Designing a minibinder for a DUF4279 domain-containing protein

Target, a DUF4279 domain-containing protein: MYPYDYRISLVVQHPVCSSADIAARLGLERGFFRDVGTDLLDGDGHLIRVHGFTRVSFELAAGKDGWLMDAWPQVVEILQARLGVIQALNQEGAEIGLRIAVFGKQAWAGFVLDDALVKLMADLRLGFHVETYFPDPPADPGTDDDA

Starting binder: MSEEEIEEIEEELDENEEVVPIPPLPKKAKSPFLRPSLDGTFRARLIKSKKQPKDEVTILFEGKNKNGKEQKIFIYFKKRSYMKEFLKELKRLR

Here is the predicted structure of the unmutated complex.
């Protein structure tokens, strides 16, 4: 199995709380964010709509030339320290999940999900989203003998 | 894994394993956390190789991205019960 680059974020989408309030409650530093009630504009500056919900991300881990499973202990630790806050956010109608970005060097990638992470995702009602970014091939997908 | 190894795992699974139904992942989900990285042809299959430890199972997700490039994601579980719990979570997300 070839190594890859990766990023793991916690993403919170909330109907009413600002991203600053969510960050303070979680004790985490915001990445990208967009607050409920702010304008969504097109490329010419014309109003498309007002955002109906807050969306905010928090980077939990990142790695280069590695594997996602190496980061799971850190992700689990961060989430376990915040069980009560995440549960409260869920009760308020938030949608919360893990966003995993995989930057593959081949047209495929793999990782192990262990029991601690799977159990936390279930207990915290976390969504699970994997985005893959593979290089554009010259026309041939590589043959991979790595097992 | 190679395509030959994947096909071998599929044969073993069909013959020798209790198959846990794997629901297709939603093509378009209303949740902001469900973004297809695989365009339109996404499918998930349970895979078990002779080379894997007895208790391990694998889910293969495969399809094409928006540029028509084929993608494969292998998720390995050390126990079948972990896989079943993960699939319950996926079903809850739609």
């Amino acid at each position: 199995m070839y190594p890859y680059d990766y990023r793991i974020s916690l993403v919170v989408q909330h109907p009413v709380c600002s991203s600053a309030d969510i960050a303070a409650r979680l004790g985490l530093e915001r990445g990208f964010f967009r607050d409920v009630g702010t304008d969504l504009l097109d490329g010419d500056g014309h109003l498309i709509r007002v955002h109906g919900f807050t969306r905010v991300s928090f980077e939990l881990a990142a790695g280069k030339d590695g594997w996602l499973m190496d980061a799971w202990p850190q992700v689990v630790e961060i989430l376990q320290a915040r069980l009560g806050v995440i549960q409260a956010l869920n009760q308020e109608g938030a949608e919360i999940g893990l966003r995993i970005a995989v930057f593959g060097k081949q047209a495929w990638a793999g990782f192990v999900l262990d029991d601690a992470l799977v159990k936390l995702m279930a207990d915290l009602r976390l969504g699970f989203h994997v985005e893959t970014y593979f290089p554009d091939p010259p026309a041939d997908p590589g043959t991979d003998d790595d097992a | 894994m190679s395509e030959e190894e994947i096909e071998e795992i599929e044969e073993e699974l069909d013959e020798n394993e209790e198959v846990v139904p794997i629901p297709p992942l939603p093509k378009k989900a209303k949740s902001p956390f469900l973004r297809p990285s695989l365009d339109g042809t996404f499918r998930a299959r349970l895979i078990k190789s002779k080379k894997q430890p007895k208790d391990e199972v694998t889910i293969l997700f495969e399809g094409k991205n928006k540029n028509g490039k084929e993608q494969k994601i292998f998720i390995y579980f050390k126990k079948r019960s972990y896989m079943k719990e993960f699939l319950k979570e996926l079903k809850r997300l739609r």

Every structure and every effect on binding described here is a computer prediction, not a measurement.

1. The first mutant, Q71G+I73V, trims two side chains on the binder's third strand. The starting design cannot be placed reliably on the target, so neither has known partners. Introduced into this binder, the pair is a predicted setback for binding. Placement stays uncertain, leaving no contacts to interpret.

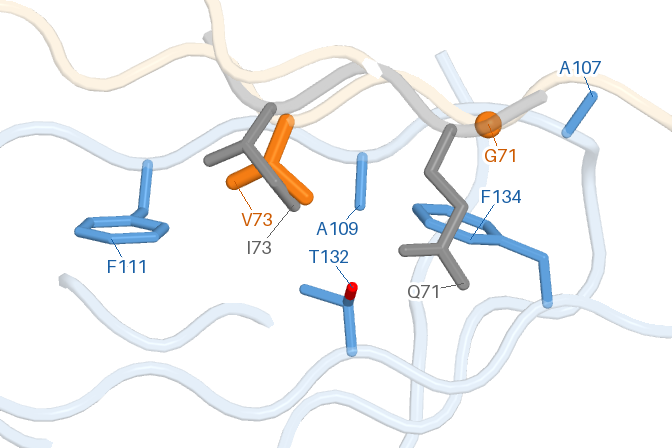
Q71G+I73V near target Ala109, Phe111, Thr132 and Phe134, with old side chains gray, new ones orange and target residues blue. Dashes in these pictures mark polar contacts in a single prediction; the text follows the consensus of the predictions, so the two can differ.

2. F77V+E85I alters the third strand and second helix, again at residues without established contacts. This variant is predicted to leave the binder less able to bind the target. It also finds no dependable position, so the cause is unclear.

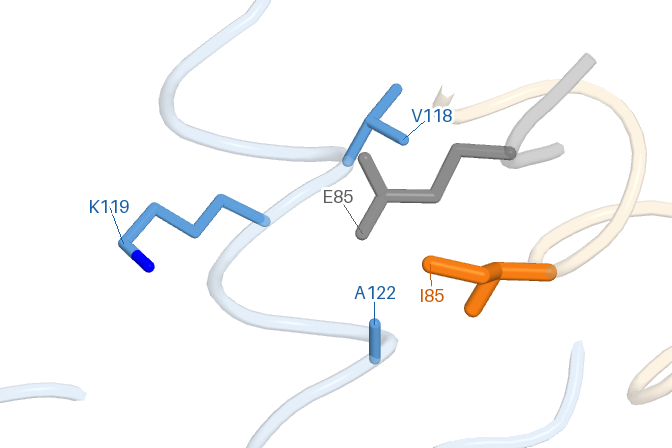
E85I with target Val118, Lys119 and Ala122.

3. S37R+F86W enlarges a loop residue and a second-helix residue, neither with known partners. Predicted engagement of the target wanes. There is still no trustworthy interface to explain why, and the starting design remains the current lead.

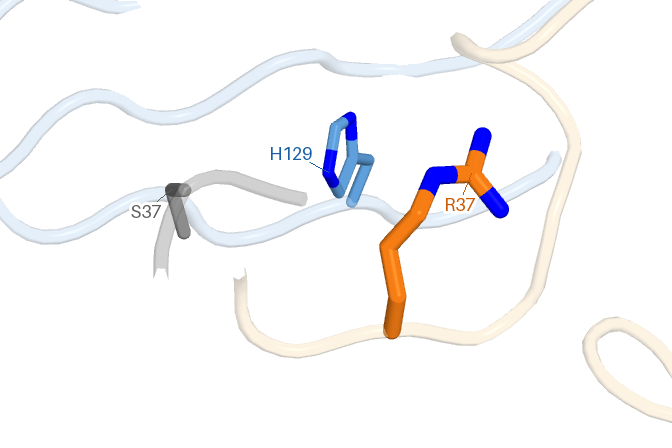
S37R near target His129, with the old binder overlaid on the new pose.

4. E70P+I73L changes two third-strand residues whose contacts are likewise unknown. The pair is a computed improvement for binding and becomes the current lead. The binder now has a defined position: Pro70 rests against target Pro137, and Leu73 nestles among target Ala109, Phe111, Val130 and Thr132. Leucine branches farther from the backbone than isoleucine and may fit this mostly nonpolar patch better, though proline could also contribute.

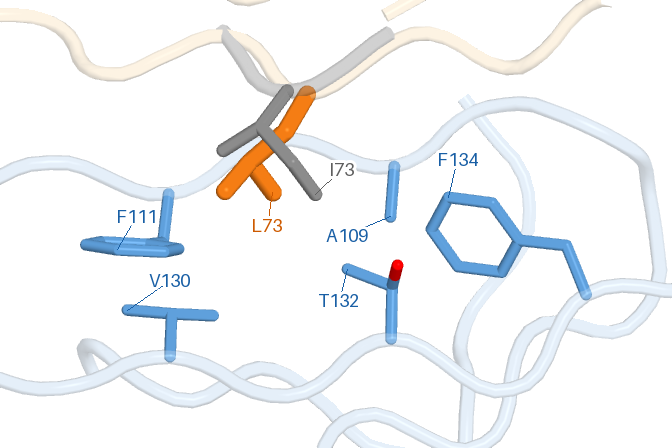
I73L among target Ala109, Phe111, Val130, Thr132 and Phe134.

5. In K72P+Y82L, the first change replaces a lysine whose backbone hydrogen-bonds to the backbone of target Ala107 and Ala109. The second replaces a helical tyrosine lying against target Asp115. The variant is expected to leave the binder far less able to bind, and its placement becomes unreliable. Proline has no backbone NH to donate, so it plausibly disturbs strand pairing, but leucine may share the blame.

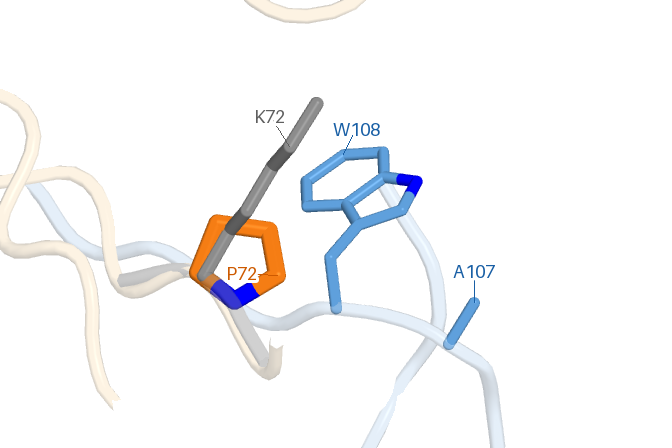
K72P beside target Ala107 and Trp108.

6. K69Q+Y82H replaces third-strand Lys69, which lies along target Asp136 and Pro137, and the same tyrosine by target Asp115. Modelled engagement weakens. The binder moves, and although His82 keeps its partner, Gln69 only grazes the target's Pro135–Pro137 loop. Binder Asn65 and Asn67 lose their hydrogen bonds to target Asp136. Removing a positive charge near that aspartate may loosen this end of the interface.

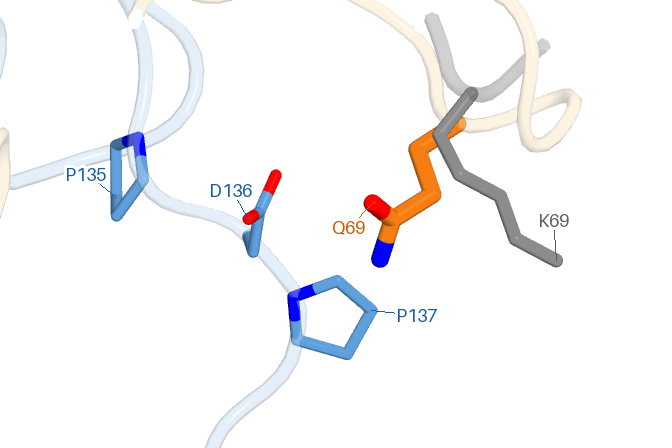
K69Q with target Pro135, Asp136 and Pro137.

7. L73I+Y76R restores isoleucine at the patch around target Phe111. It also replaces third-strand Tyr76, which pairs with the backbone of target Phe111 and Leu113 and touches Phe111 and Val112. Together the changes are a large predicted setback, and no reliable placement survives. This fits a preference for leucine at 73, although a charged arginine beside nonpolar residues could also be costly.

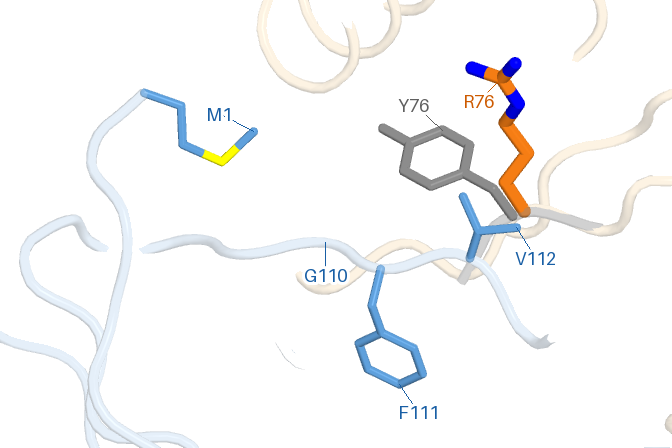
Y76R with target Met1, Gly110, Phe111 and Val112.

8. Y76T+Y82S swaps both tyrosines, one over target Phe111 and Val112 and the other against target Asp115, for small hydroxyl-bearing residues. The binder is predicted to be far better able to bind, and this mutant becomes the current lead. Thr76 keeps the backbone pairing and the contact with target Val112, while Ser82 hydrogen-bonds to target Asp115 and touches Val118. Binder Phe77, Lys78 and Lys79 newly reach target Val118, Val112 and Asp115, respectively. Threonine suits strands, and shedding two bulky rings probably lets the surfaces close up, though the changes cannot be credited separately.

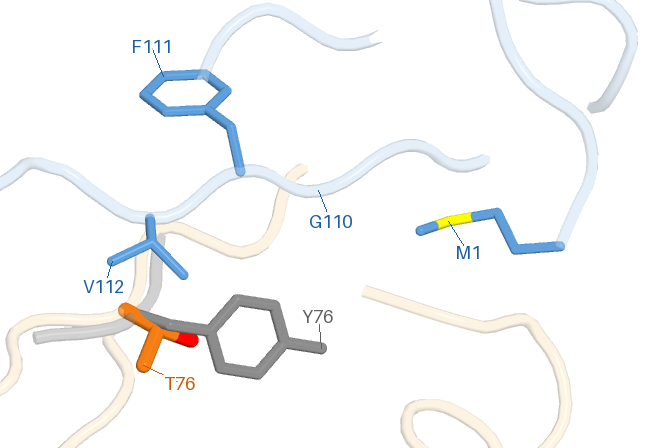
Y76T with target Met1, Gly110, Phe111 and Val112.

9. I75P+R92K changes third-strand Ile75, which contacts target Phe111 and Leu113, and loop residue Arg92, which lies against the similarly charged target Arg125. Computed engagement falls sharply. Pro75 retains only target Phe111, binder Leu73 loses that same ring, and Lys92 has no lasting partner. Proline probably distorts the strand and its hydrophobic face, though the loss at 92 may matter too.

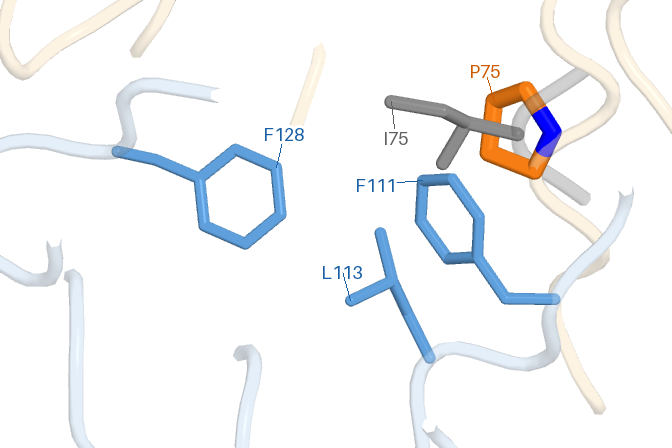
I75P with target Phe111, Leu113 and Phe128.

10. I6Q+K72P replaces first-helix Ile6, which touches target Met1, and revisits the lysine paired with target Ala107 and Ala109. The combination is a predicted setback. Gln6 loses contact, while Pro72 touches target Trp108 and keeps the bond to Ala109 but not Ala107, consistent with its missing NH. Binder Asn67 also releases target Asp136. New hydrogen bonds from binder Pro32 to target His129, and from binder Gln71 to the backbone of target Phe134, apparently do not compensate.

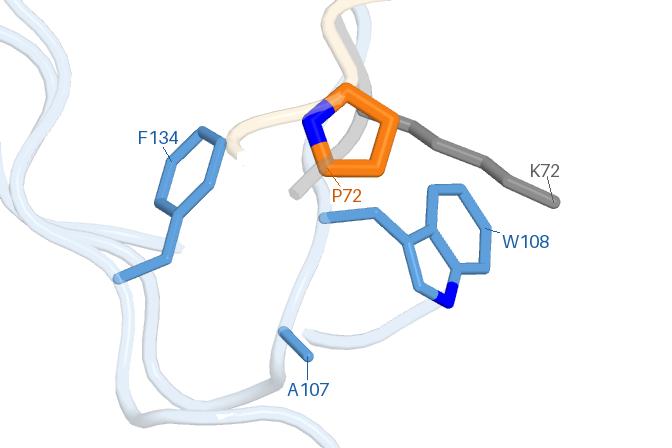
K72P with target Ala107, Trp108 and Phe134.

11. K69R+K79L changes the lysine along target Asp136 and Pro137, and a loop lysine that forms a salt bridge with target Asp115. The variant is expected to leave the binder less able to bind. Leu79 still touches the aspartate but cannot pair with its charge, a likely cost. Arg69 stays by target Asp136, yet both it and binder Pro70 lose target Pro137, so positive charge alone may not suffice at 69.

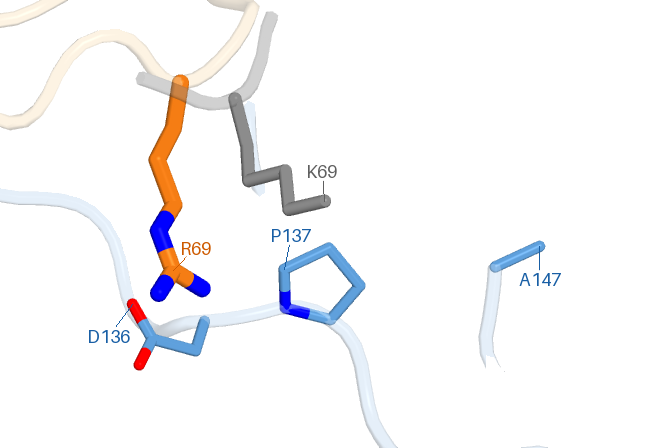
K69R with target Asp136, Pro137 and Ala147.

12. M1F+Q71M replaces the binder's first residue, which touches the target's own Met1, and third-strand Gln71, which hydrogen-bonds to target Thr132 and lies against Phe134. Predicted engagement declines. Phe1 merely brushes target Trp108, and Met71 keeps the ring contact without the hydrogen bond. That lost polar link may matter, even though binder Arg92 gains a bond to the backbone of target Arg125.

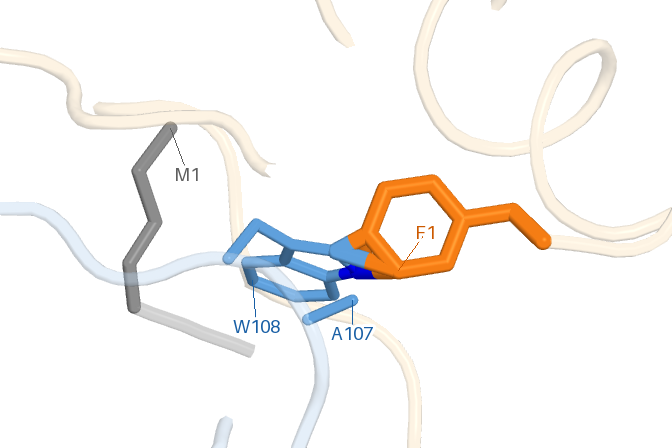
M1F near target Ala107 and Trp108, with the old binder overlaid on the new pose.

13. S31G+P32F+E89I+K91A changes two loop and two second-helix residues. Ser31 and Pro32 skim target Glu95, with Pro32 also near target His129; Glu89 touches target Ala122, and Lys91 has no regular partner. The set is a predicted improvement and becomes the current lead. The binder repositions, and Ile89 covers target Met121, Ala122 and Gly127. Binder Arg92 bonds to the backbone of target Leu126, while binder Phe86 leaves target Met121. Isoleucine plausibly suits this nonpolar surface better than glutamate. The other three new residues make no persistent target contacts, but indirect contributions remain possible.

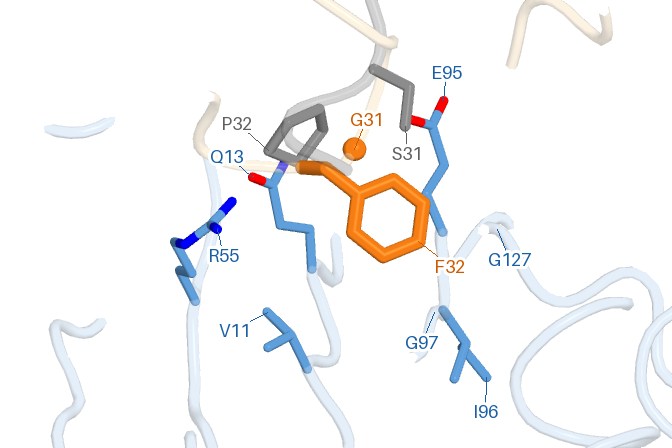
S31G+P32F near target Val11, Gln13, Arg55, Glu95 and Gly127.

14. E3D+F32L+S37E+F77R alters three residues without regular target partners, in the first helix and loops, plus third-strand Phe77, which sits against target Leu113 and Val118. The binder is predicted to be far less able to bind. Arg77 hardly reaches those residues, Glu37 skims target Val130–Tyr133, and positions 3 and 32 remain unengaged. As the binder moves, its Leu73 loses target Ala109, and its Lys79 and Ser82 lose their bonds to target Asp115. Putting a charge into a hydrophobic contact is the likeliest cause.

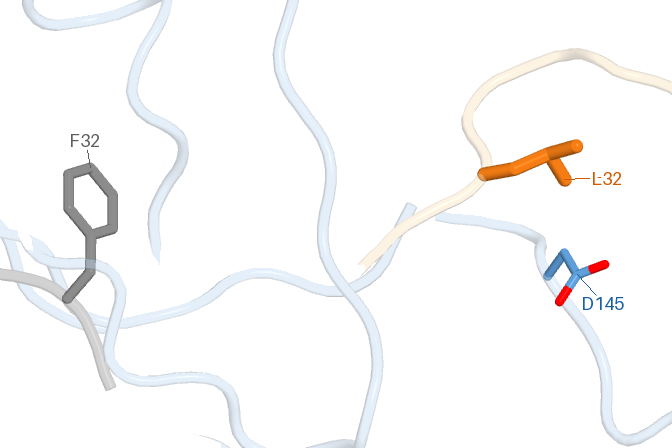
F32L and target Asp145, with the old binder overlaid on the new pose.

15. F77Y+S82G adds a hydroxyl to the ring against target Leu113 and Val118, and removes the serine side chain that bonds to target Asp115. Modelled engagement drops steeply. Tyr77 keeps the ring's contacts and now hydrogen-bonds to that aspartate, while Gly82 disengages. In the altered arrangement, binder Phe86 and Ile89 reach target Val118 as binder Glu85 leaves it, and binder Arg92 releases target Leu126. The new bond seems a poor substitute for serine's, and glycine may also weaken the helix.

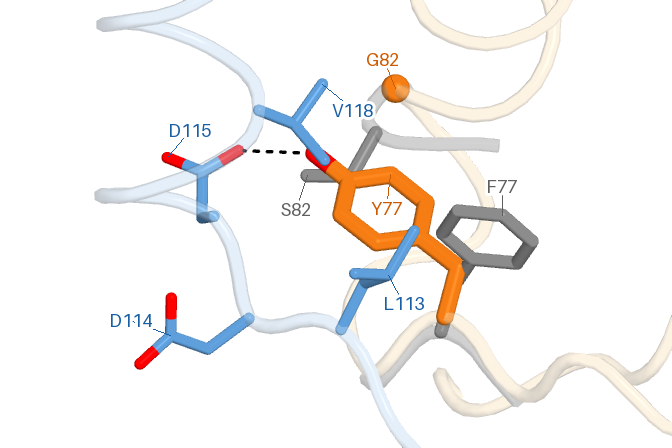
F77Y+S82G with target Leu113, Asp114, Asp115 and Val118.

16. L73E+R92K replaces the leucine among target Ala109, Phe111, Val130 and Thr132, and the arginine that touches target Arg125 and bonds to the backbone of Leu126. The pair is a large computed setback, leaving the binder without a dependable position. Burying a carboxylate in that patch would be costly, although lysine's part cannot be separated.

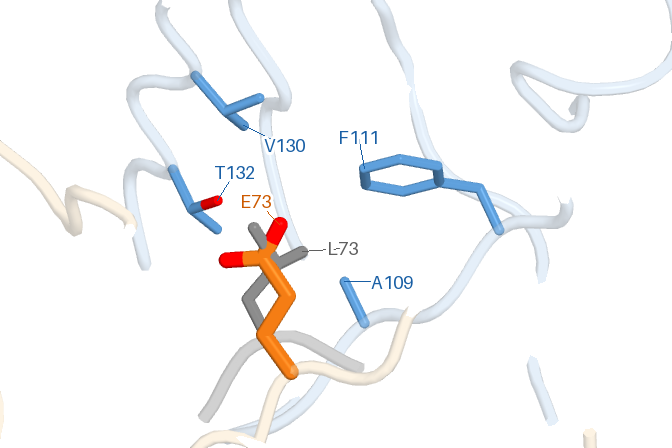
L73E among target Ala109, Phe111, Val130 and Thr132.

17. G31Q+F32N+L73S+F74Y changes two unengaged loop residues, the same leucine, and third-strand Phe74, whose backbone pairs with target Ala109 and Phe111. The variant is expected to leave the binder much less able to bind, and its placement is again uncertain. Small, polar serine probably leaves the leucine's patch unfilled, but any of the four changes could contribute.

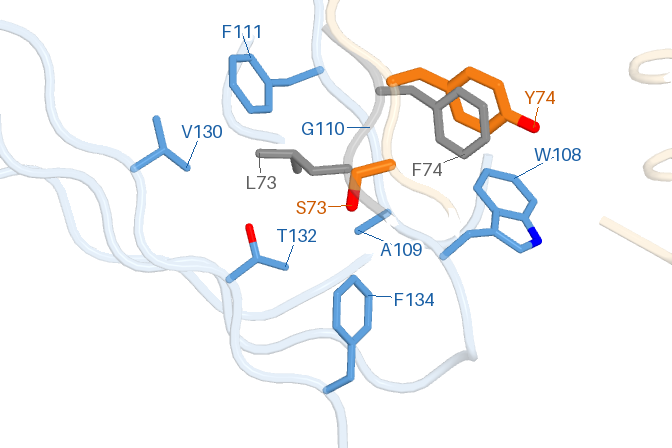
L73S+F74Y with target Trp108, Ala109, Phe111, Val130 and Thr132.

18. K64M+S82I+E85H+R94D changes second-strand Lys64 and terminal Arg94, neither regularly touching the target. It also replaces Ser82, at target Asp115 and Val118, and helical Glu85, against target Val118 and Ala122. Predicted engagement wanes. Ile82 keeps its neighbors without the hydrogen bond, His85 retains only target Val118, and positions 64 and 94 stay unengaged. The binder resettles: its Phe86 regains target Met121, but its Leu73, Phe77 and Lys79 lose target Ala109, Val118 and Asp115, respectively. A bulkier residue at 82 may hold the surfaces apart.

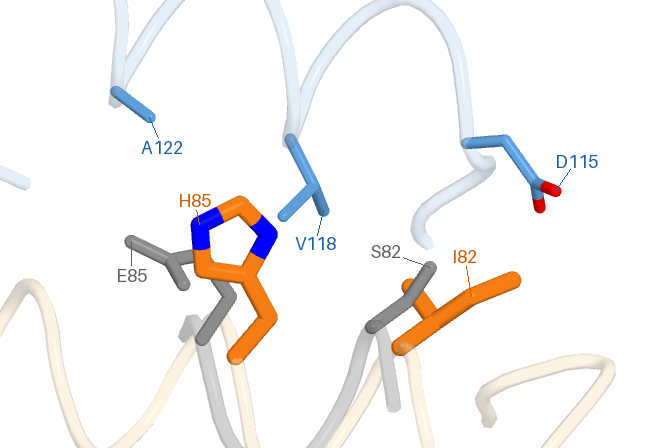
S82I+E85H with target Asp115, Val118 and Ala122.

The best design overall is mutant 13, which carries S31G+P32F+E70P+I73L+Y76T+Y82S+E89I+K91A. It has a confidently modelled interface and is predicted to bind far better than the starting design.

Final binder: MSEEEIEEIEEELDENEEVVPIPPLPKKAKGFFLRPSLDGTFRARLIKSKKQPKDEVTILFEGKNKNGKPQKLFITFKKRSSMKEFLKILARLR

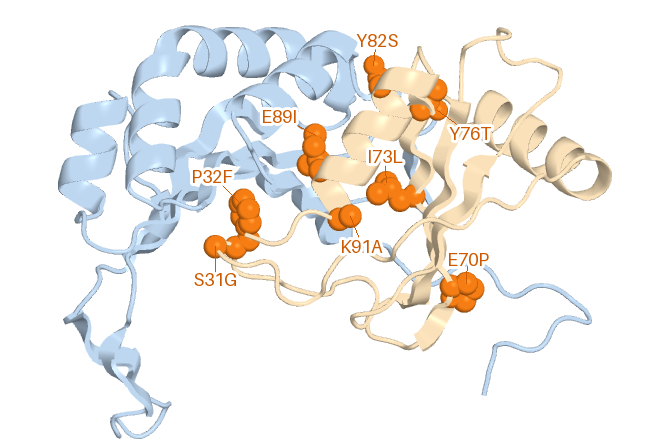
The final complex, with the target pale blue, the binder pale orange and side chains that differ from the start shown as orange spheres.

For this target, the predictions favor a binder strand that pairs with the backbone from Ala107 to Leu113 through binder positions 72, 74 and 76. Between these, hydrophobic side chains cover the target: leucine at 73 for the patch around Phe111 and Val130, isoleucine at 75, and phenylalanine at 77 for Leu113 and Val118. Compact threonine appears to suit 76.

Toward one end, the favored binder has Lys79 and a small, hydrogen-bonding Ser82 meeting target Asp115. Its helix lays Phe86, Ile89 and Leu90 across target Leu113, Met121, Ala122 and Phe128, followed by Arg92 at the backbone of target Leu126. Toward the other end, binder Asn65, Asn67, Lys69 and Pro70 meet target Asp136 and Pro137, and binder Gln71 bonds to target Thr132.

Because every mutant combines changes, these individual preferences are inferred. The predictions argue against proline at 72 or 75, polar or beta-branched residues at 73, arginine at 76 or 77, bulk or glycine at 82, and giving up the polar links to target Asp115, Thr132 and Asp136.